Side-chain swaps in a minibinder against an acyl-CoA thioesterase

The target was an acyl-CoA thioesterase from Nonomuraea.

Target sequence: MVRFADIDSQGHVNNVRFLDYLEDARWGMLHVDPFKAGEVPFKGLVVSRHEIDYRRPLGYRAEPVRVETWVTEIRPVRFTLSYEIRDDEGLYVTAASVLVAYDVEREAPRRLTPDELAYLKRFA

Starting minibinder sequence: HYEEKELLKSFYDPKKDAIIEIYLLRVIDDNGKLSKYLIINIYSVYKDDDGEPHYRVIIITIPL

Structure prediction before any mutation:
Amino acid sequence: MVRFADIDSQGHVNNVRFLDYLEDARWGMLHVDPFKAGEVPFKGLVVSRHEIDYRRPLGYRAEPVRVETWVTEIRPVRFTLSYEIRDDEGLYVTAASVLVAYDVEREAPRRLTPDELAYLKRFA
Amino acid sequence: HYEEKELLKSFYDPKKDAIIEIYLLRVIDDNGKLSKYLIINIYSVYKDDDGEPHYRVIIITIPL
Repeated sequence: MVRFADIDSQGHVNNVRFLDYLEDARWGMLHVDPFKAGEVPFKGLVVSRHEIDYRRPLGYRAEPVRVETWVTEIRPVRFTLSYEIRDDEGLYVTAASVLVAYDVEREAPRRLTPDELAYLKRFA
Repeated sequence: HYEEKELLKSFYDPKKDAIIEIYLLRVIDDNGKLSKYLIINIYSVYKDDDGEPHYRVIIITIPL
């Protein structure tokens, strides 16, 4: 499946593609890193809200872009991630996402498990 | 306009304590021009200047 939507006519990353960069960081934190550490993977999460501030345009180039995420709020059935996208030249995006723990089979919110809470607190 | 991303390789680098993913990105612009990029995502934990842990992905885009 193609995840990246569009490159504008000037070769700059359009604003929709910043969502893909945020998703890469979120995926890494919630699925890649726990699997690497041998911890129980997160089960069933949905994003209920994004807030994104587009501060500066970014083009495709060889210089690395850093997407950092951390936990800013934990509630019994949801938590908030905050993000920054930057390089050595500046800050391109600040953002936040609210994620809700979700039981896919029941199609309903669920409580975060103790293992999920402990993992999230590592980045709080 | 069209875009396709293909995972080429994924591995753990124990020296960096990081997961590395390598993708081939193909983009066809509105004029029909094909551009190819190598995308390297490096997933790790990073501590900020205050020692607080952040999760970080470094995204490197290399035109081919």

All structures and outcomes were predicted by computer, and none was measured in a laboratory.

The first design changed binder Ile59 to Val. The isoleucine had rested against target Tyr21 and shared a backbone hydrogen bond with target Val65. Relative to the starting sequence, the initial reference, the swap was computed to be unfavorable. The variant could not be placed reliably, suggesting that the missing methyl group had helped seat the binder's fourth strand.

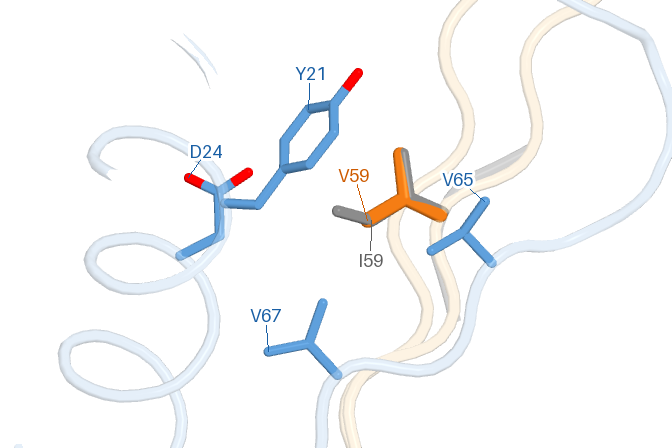
Ile59 to Val overlaid on the earlier pose, with the old side chain gray, the new one orange, and target Tyr21, Asp24, Val65 and Val67 blue. Each close-up shows one of several predicted models, with close polar atoms joined by dashes; the text counts only contacts that most of the models share.

The next design combined Lys5 to Pro with Val45 to Ala. Lys5, in the first strand, had grazed target Asp24, while Val45, in the third, had met target Phe123. This was a poorer predicted binder, with an uncertain pose. Proline may have disrupted its strand, or alanine may have left a gap.

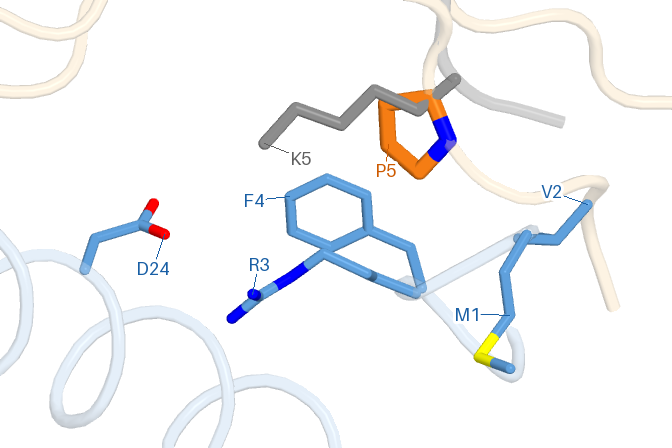
Lys5 to Pro overlaid on the earlier pose, with target Met1, Val2, Arg3, Phe4 and Asp24.

Glu21 to Phe replaced a second-strand residue that had no consistent target contact. The swap was computed to be favorable and entered the reference. The new ring lay against target Trp27 and Val32, probably covering a hydrophobic patch ill suited to glutamate. Binder Tyr43 also gained a hydrogen bond to the backbone of target Asp24, and binder Val45 reached target Pro34.

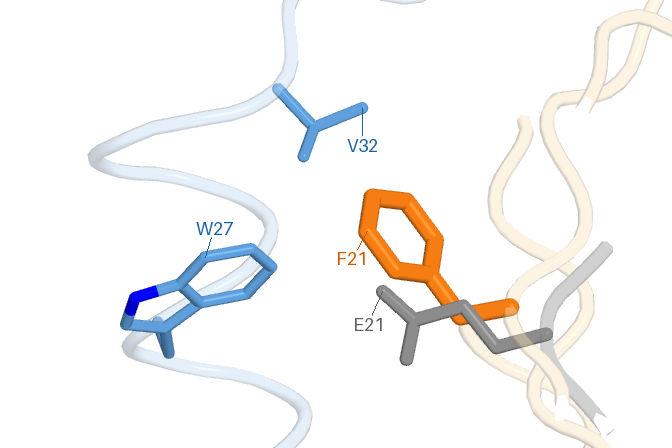
Glu21 to Phe beside target Trp27 and Val32.

Leu25 to Phe was paired with Ile58 to Phe. Leu25, in the second strand, had no lasting contact in this reference, and Ile58, in the fourth, lay against target Pro64. The pair was computed to be unfavorable. Phe25 only brushed target Arg17, while Phe58 met target Pro64 and Arg66. These contacts did not explain the decline.

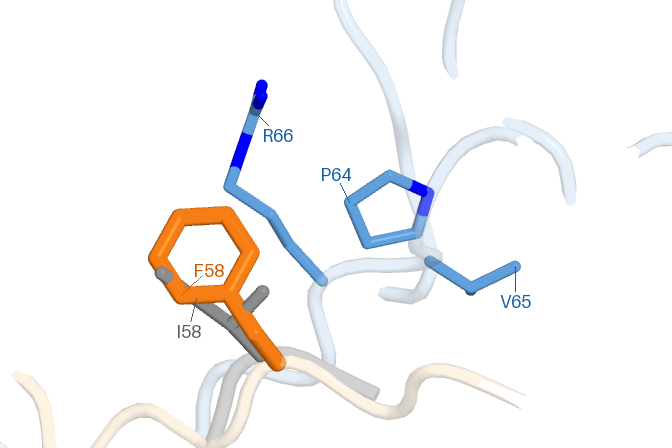
Ile58 to Phe with target Pro64, Val65 and Arg66.

Phe21 to Gln exchanged the ring covering target Trp27 and Val32 for an amide. A poorer predicted binder resulted, so Phe21 stayed. Glutamine merely skimmed Trp27, and binder Tyr43 lost its bond to target Asp24. With glutamate and glutamine both behind phenylalanine, the patch appeared to prefer a large nonpolar partner.

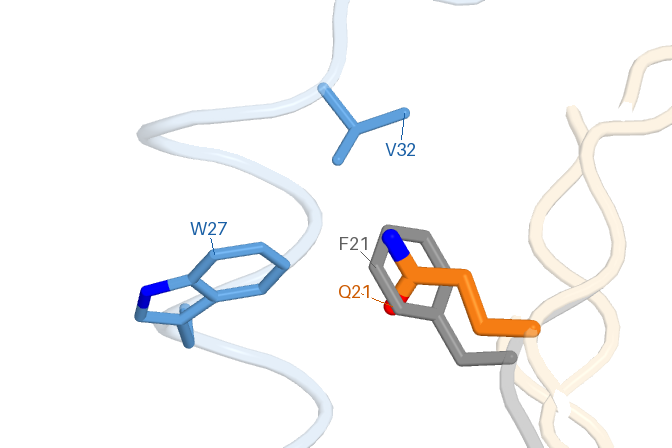
Phe21 to Gln beside target Trp27 and Val32.

Ile60 to Val shortened a fourth-strand side chain resting on target Pro64. Predicted binding was essentially unchanged, and the reference kept isoleucine. Valine still reached Pro64, so the extra methyl group seemed dispensable here, unlike at position 59.

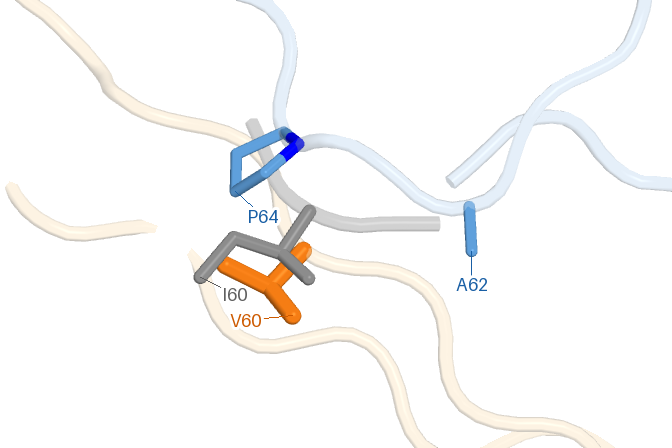
Ile60 to Val with target Ala62 and Pro64.

Val45 to Asp came with Val57 to Phe. Val45 had contacted target Pro34, Phe35 and Phe123; Val57, in the fourth strand, had touched target Ala25 and Val67 and paired with the latter's backbone. The combination was computed to be unfavorable and yielded no dependable pose. A charge among nonpolar residues or a bulky ring crowding the paired strands could each have been responsible.

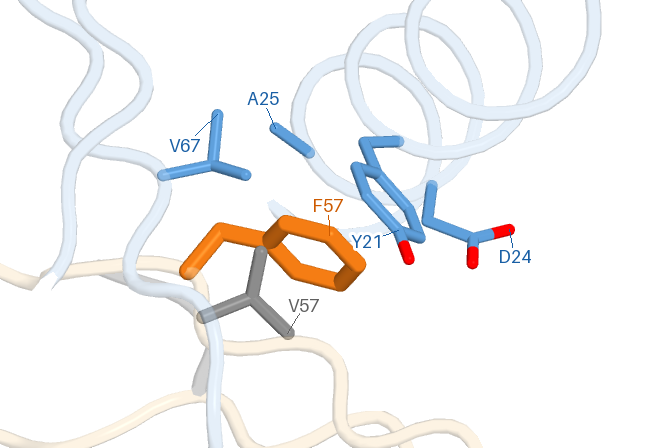
Val57 to Phe overlaid on the earlier pose, with target Tyr21, Asp24, Ala25 and Val67.

His54 to Thr altered a fourth-strand residue that lay against target Glu68 and Trp70 and hydrogen-bonded to the glutamate. The design was a poorer predicted binder. Threonine made only glancing contact with target Glu68, Thr69, Trp70 and Phe123, and was probably too short to replace histidine's interactions.

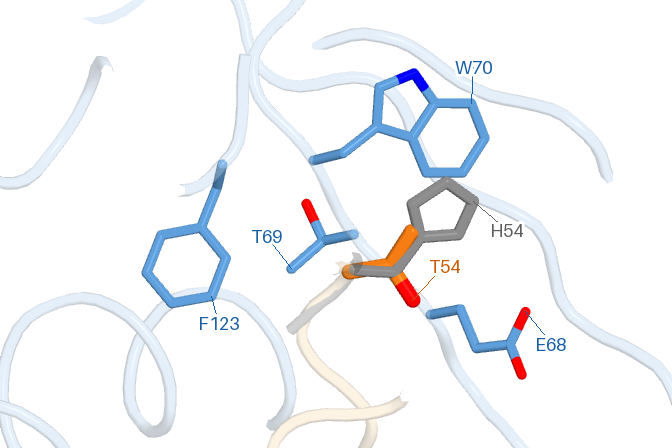
His54 to Thr with target Glu68, Thr69, Trp70 and Phe123.

Leu25 to Ala trimmed a side chain with no regular partner on the target. The swap was computed to be about neutral and was not retained. Alanine likewise stayed clear, consistent with a position that contributed little.

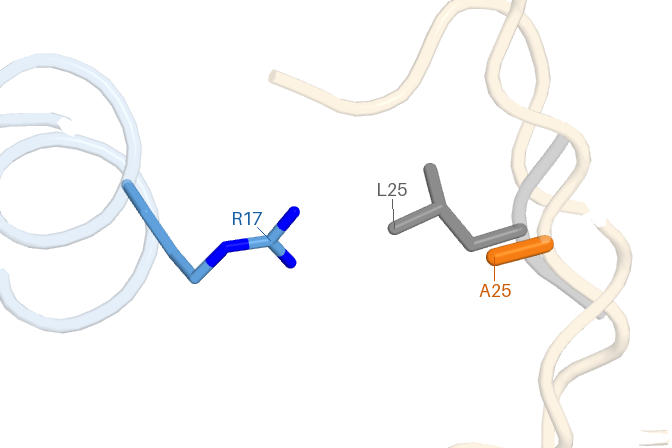
Leu25 to Ala, shown with target Arg17.

Another design joined Glu3 to Gly with Tyr43 to Gln. Glu3, in the first strand, had sat near the similarly charged target Asp20; Tyr43, in the third, had covered target Gly28 and bonded to the backbone of target Asp24. Together the swaps were computed to be unfavorable. Gly3 had no stable contact, and Gln43 scarcely reached the tyrosine's partners. Despite gains elsewhere, including a salt bridge from binder Arg56 to target Glu68, binder Phe21 left target Val32, and binder Tyr55 lost hydrogen bonds to the target backbone at Gly28 and Val32. Glycine may have loosened its strand, but neither swap was tested alone.

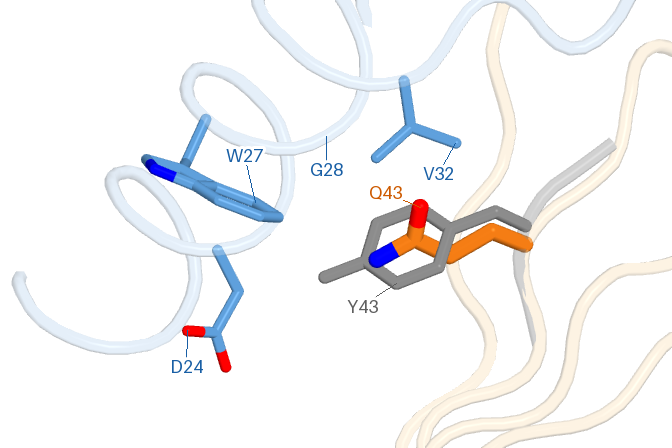
Tyr43 to Gln with target Asp24, Trp27, Gly28 and Val32.

Tyr43 to Asp, made on its own, replaced the same tyrosine against target Asp24 and Gly28. This design was a better predicted binder and became the reference. Aspartate only grazed Gly28. Binder Ile59 took over packing against target Val67 from binder Val57, and binder Tyr55 lost its bond to target Val32. The contacts offered no clear reason for the gain.

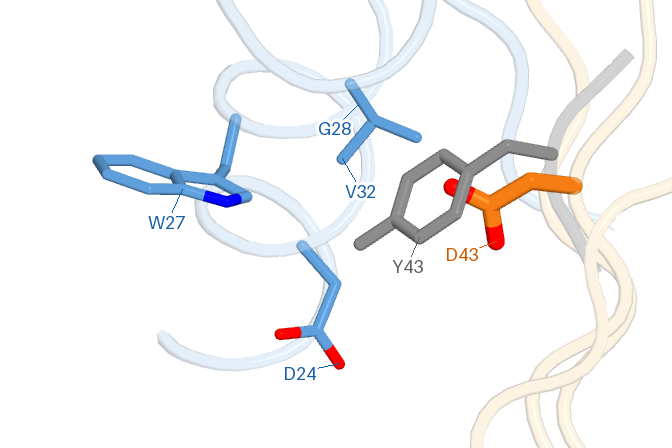
Tyr43 to Asp with target Asp24, Trp27, Gly28 and Val32.

Glu52 to Met and His54 to Lys were made together in the fourth strand. Glu52 had brushed target Ala124, while His54 had bonded to target Glu68 and leaned on target Trp70. Computed to be favorable, both were carried forward. Met52 settled against Ala124, and Lys54 kept both of histidine's neighbors without the hydrogen bond; binder Tyr55 lost its bond to target Gly28. Methionine may have improved nonpolar packing while lysine supplied the reach that threonine lacked, though their contributions were not separated.

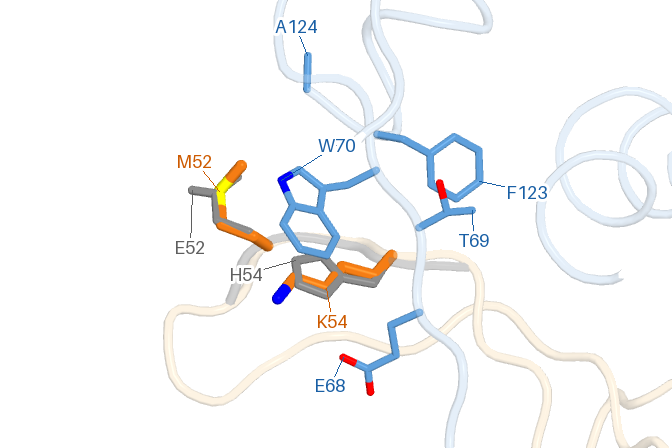
Glu52 to Met and His54 to Lys with target Glu68, Thr69, Trp70, Phe123 and Ala124.

Lys5 to Leu was then combined with Lys54 to His. By now Lys5 formed salt bridges with target Asp20 and Asp24, while Lys54 lay across target Glu68 and Trp70. The result was a far poorer predicted binder. His54 kept that packing, but Leu5 found no consistent partner. Binder Asp17 and Ile19 parted from target Lys36, and binder Tyr37 from target Tyr60, although binder Val45 regained target Pro34 and Phe35. Loss of the Lys5 salt bridges was a plausible cause, which the double swap could not establish.

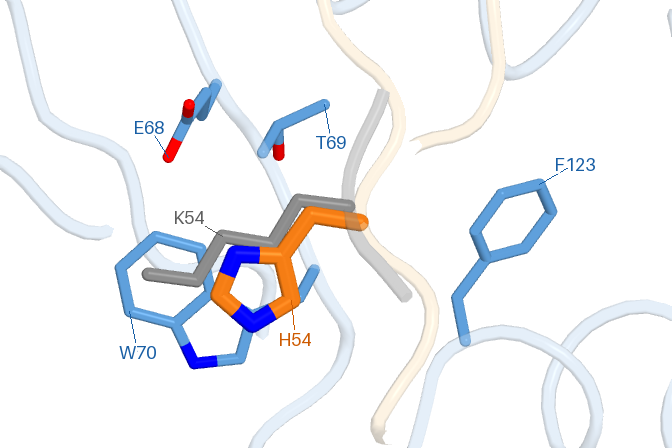
Lys54 to His with target Glu68, Thr69, Trp70 and Phe123.

Val27 to Asn changed a second-strand residue in faint contact with target Tyr60. It made little difference to predicted binding, and the reference stood. Asparagine did not engage the target, and binder Tyr37 also lost Tyr60, suggesting that this edge of the interface mattered little.

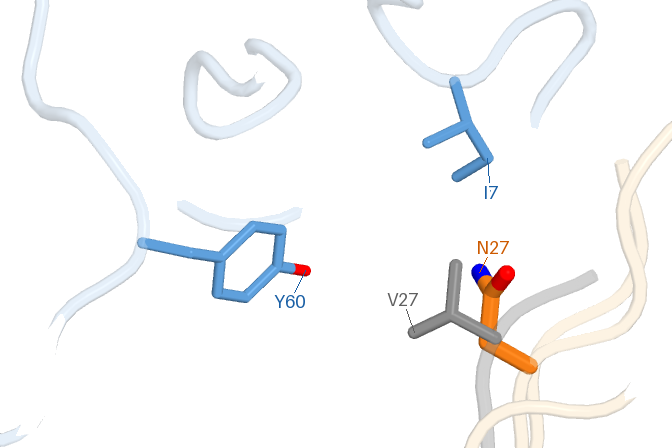
Val27 to Asn with target Ile7 and Tyr60.

Pro53 to Asn replaced a fourth-strand residue that lightly touched target Trp70, Arg122 and Phe123. The swap was computed to be favorable and joined the reference. Asparagine hydrogen-bonded to the backbone of Arg122 and rested against Phe123. Its amide, able to donate a hydrogen bond as proline cannot, probably helped secure this end of the strand.

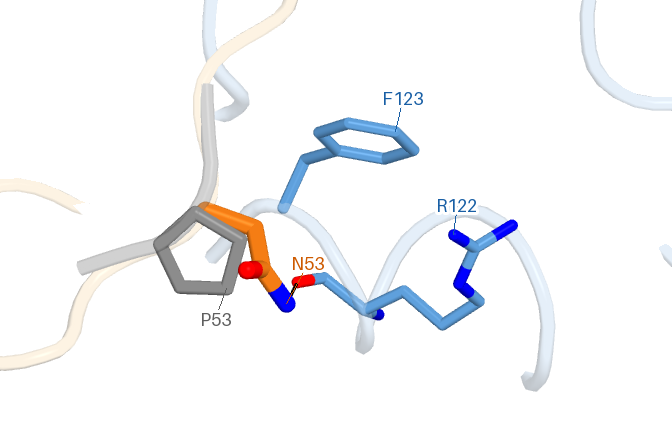
Pro53 to Asn beside target Arg122 and Phe123.

Lys5 to Leu was also tested alone, with the lysine again bridging target Asp20 and Asp24 beforehand. It was computed to be strongly unfavorable. Leucine met target Met1 instead, binder Asn41 lost its hydrogen bond to Asp24, and binder Tyr37 left target Tyr60. The acidic pair apparently needed a positive partner, and this swap could have accounted for the earlier large decline.

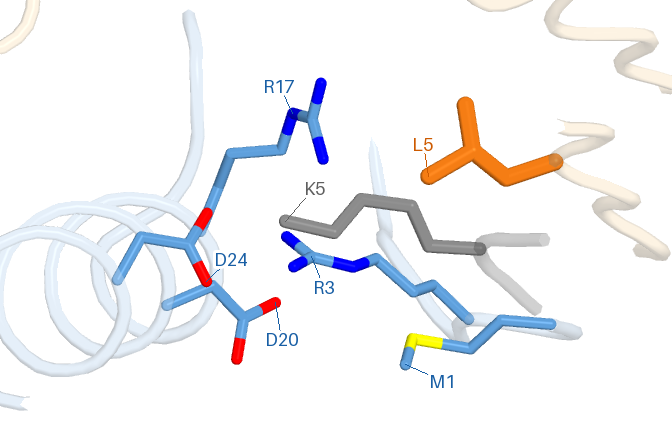
Lys5 to Leu with target Met1, Arg3, Arg17, Asp20 and Asp24.

The best design overall carried Glu21 to Phe, Tyr43 to Asp, Glu52 to Met, Pro53 to Asn and His54 to Lys. It was a far better predicted binder than the start, with a confidently modelled interface.

Final sequence: HYEEKELLKSFYDPKKDAIIFIYLLRVIDDNGKLSKYLIINIDSVYKDDDGMNKYRVIIITIPL

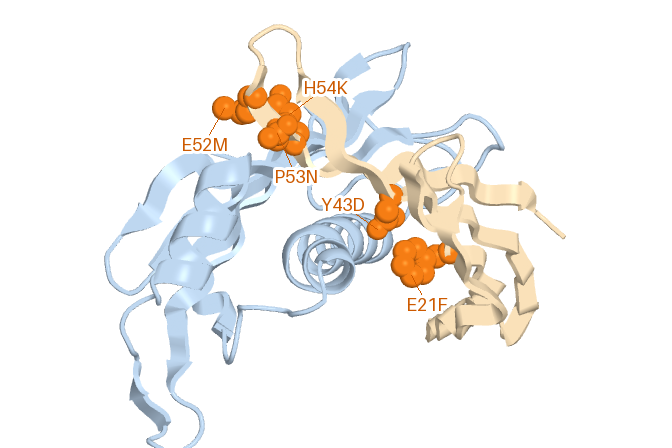
The final complex, with the target pale blue, the binder pale orange and side chains differing from the start as orange spheres.

Against this target, the predictions favored a binder strand whose Tyr55, Val57 and Ile59 paired with the backbone of target Thr69, Val67 and Val65, while their side chains covered the helical surface around target Tyr21, Ala25 and Met29. Around that core, they favored a positive charge at binder position 5 for target Asp20 and Asp24, an aromatic ring at 21 near target Val32, and a hydrogen-bonding amide at 53. Position 54 did best with enough length to reach target Trp70, with lysine favored in company with methionine at 52, and aspartate was preferred at 43 for unclear reasons. The predictions argued against leucine at 5, polar residues at 21, and shorter side chains at 54 or 59. Evidence against proline at 5, glycine at 3, alanine or aspartate at 45, and phenylalanine at 25, 57 or 58 came only from paired swaps, whereas alanine at 25, asparagine at 27 and valine at 60 were tolerated.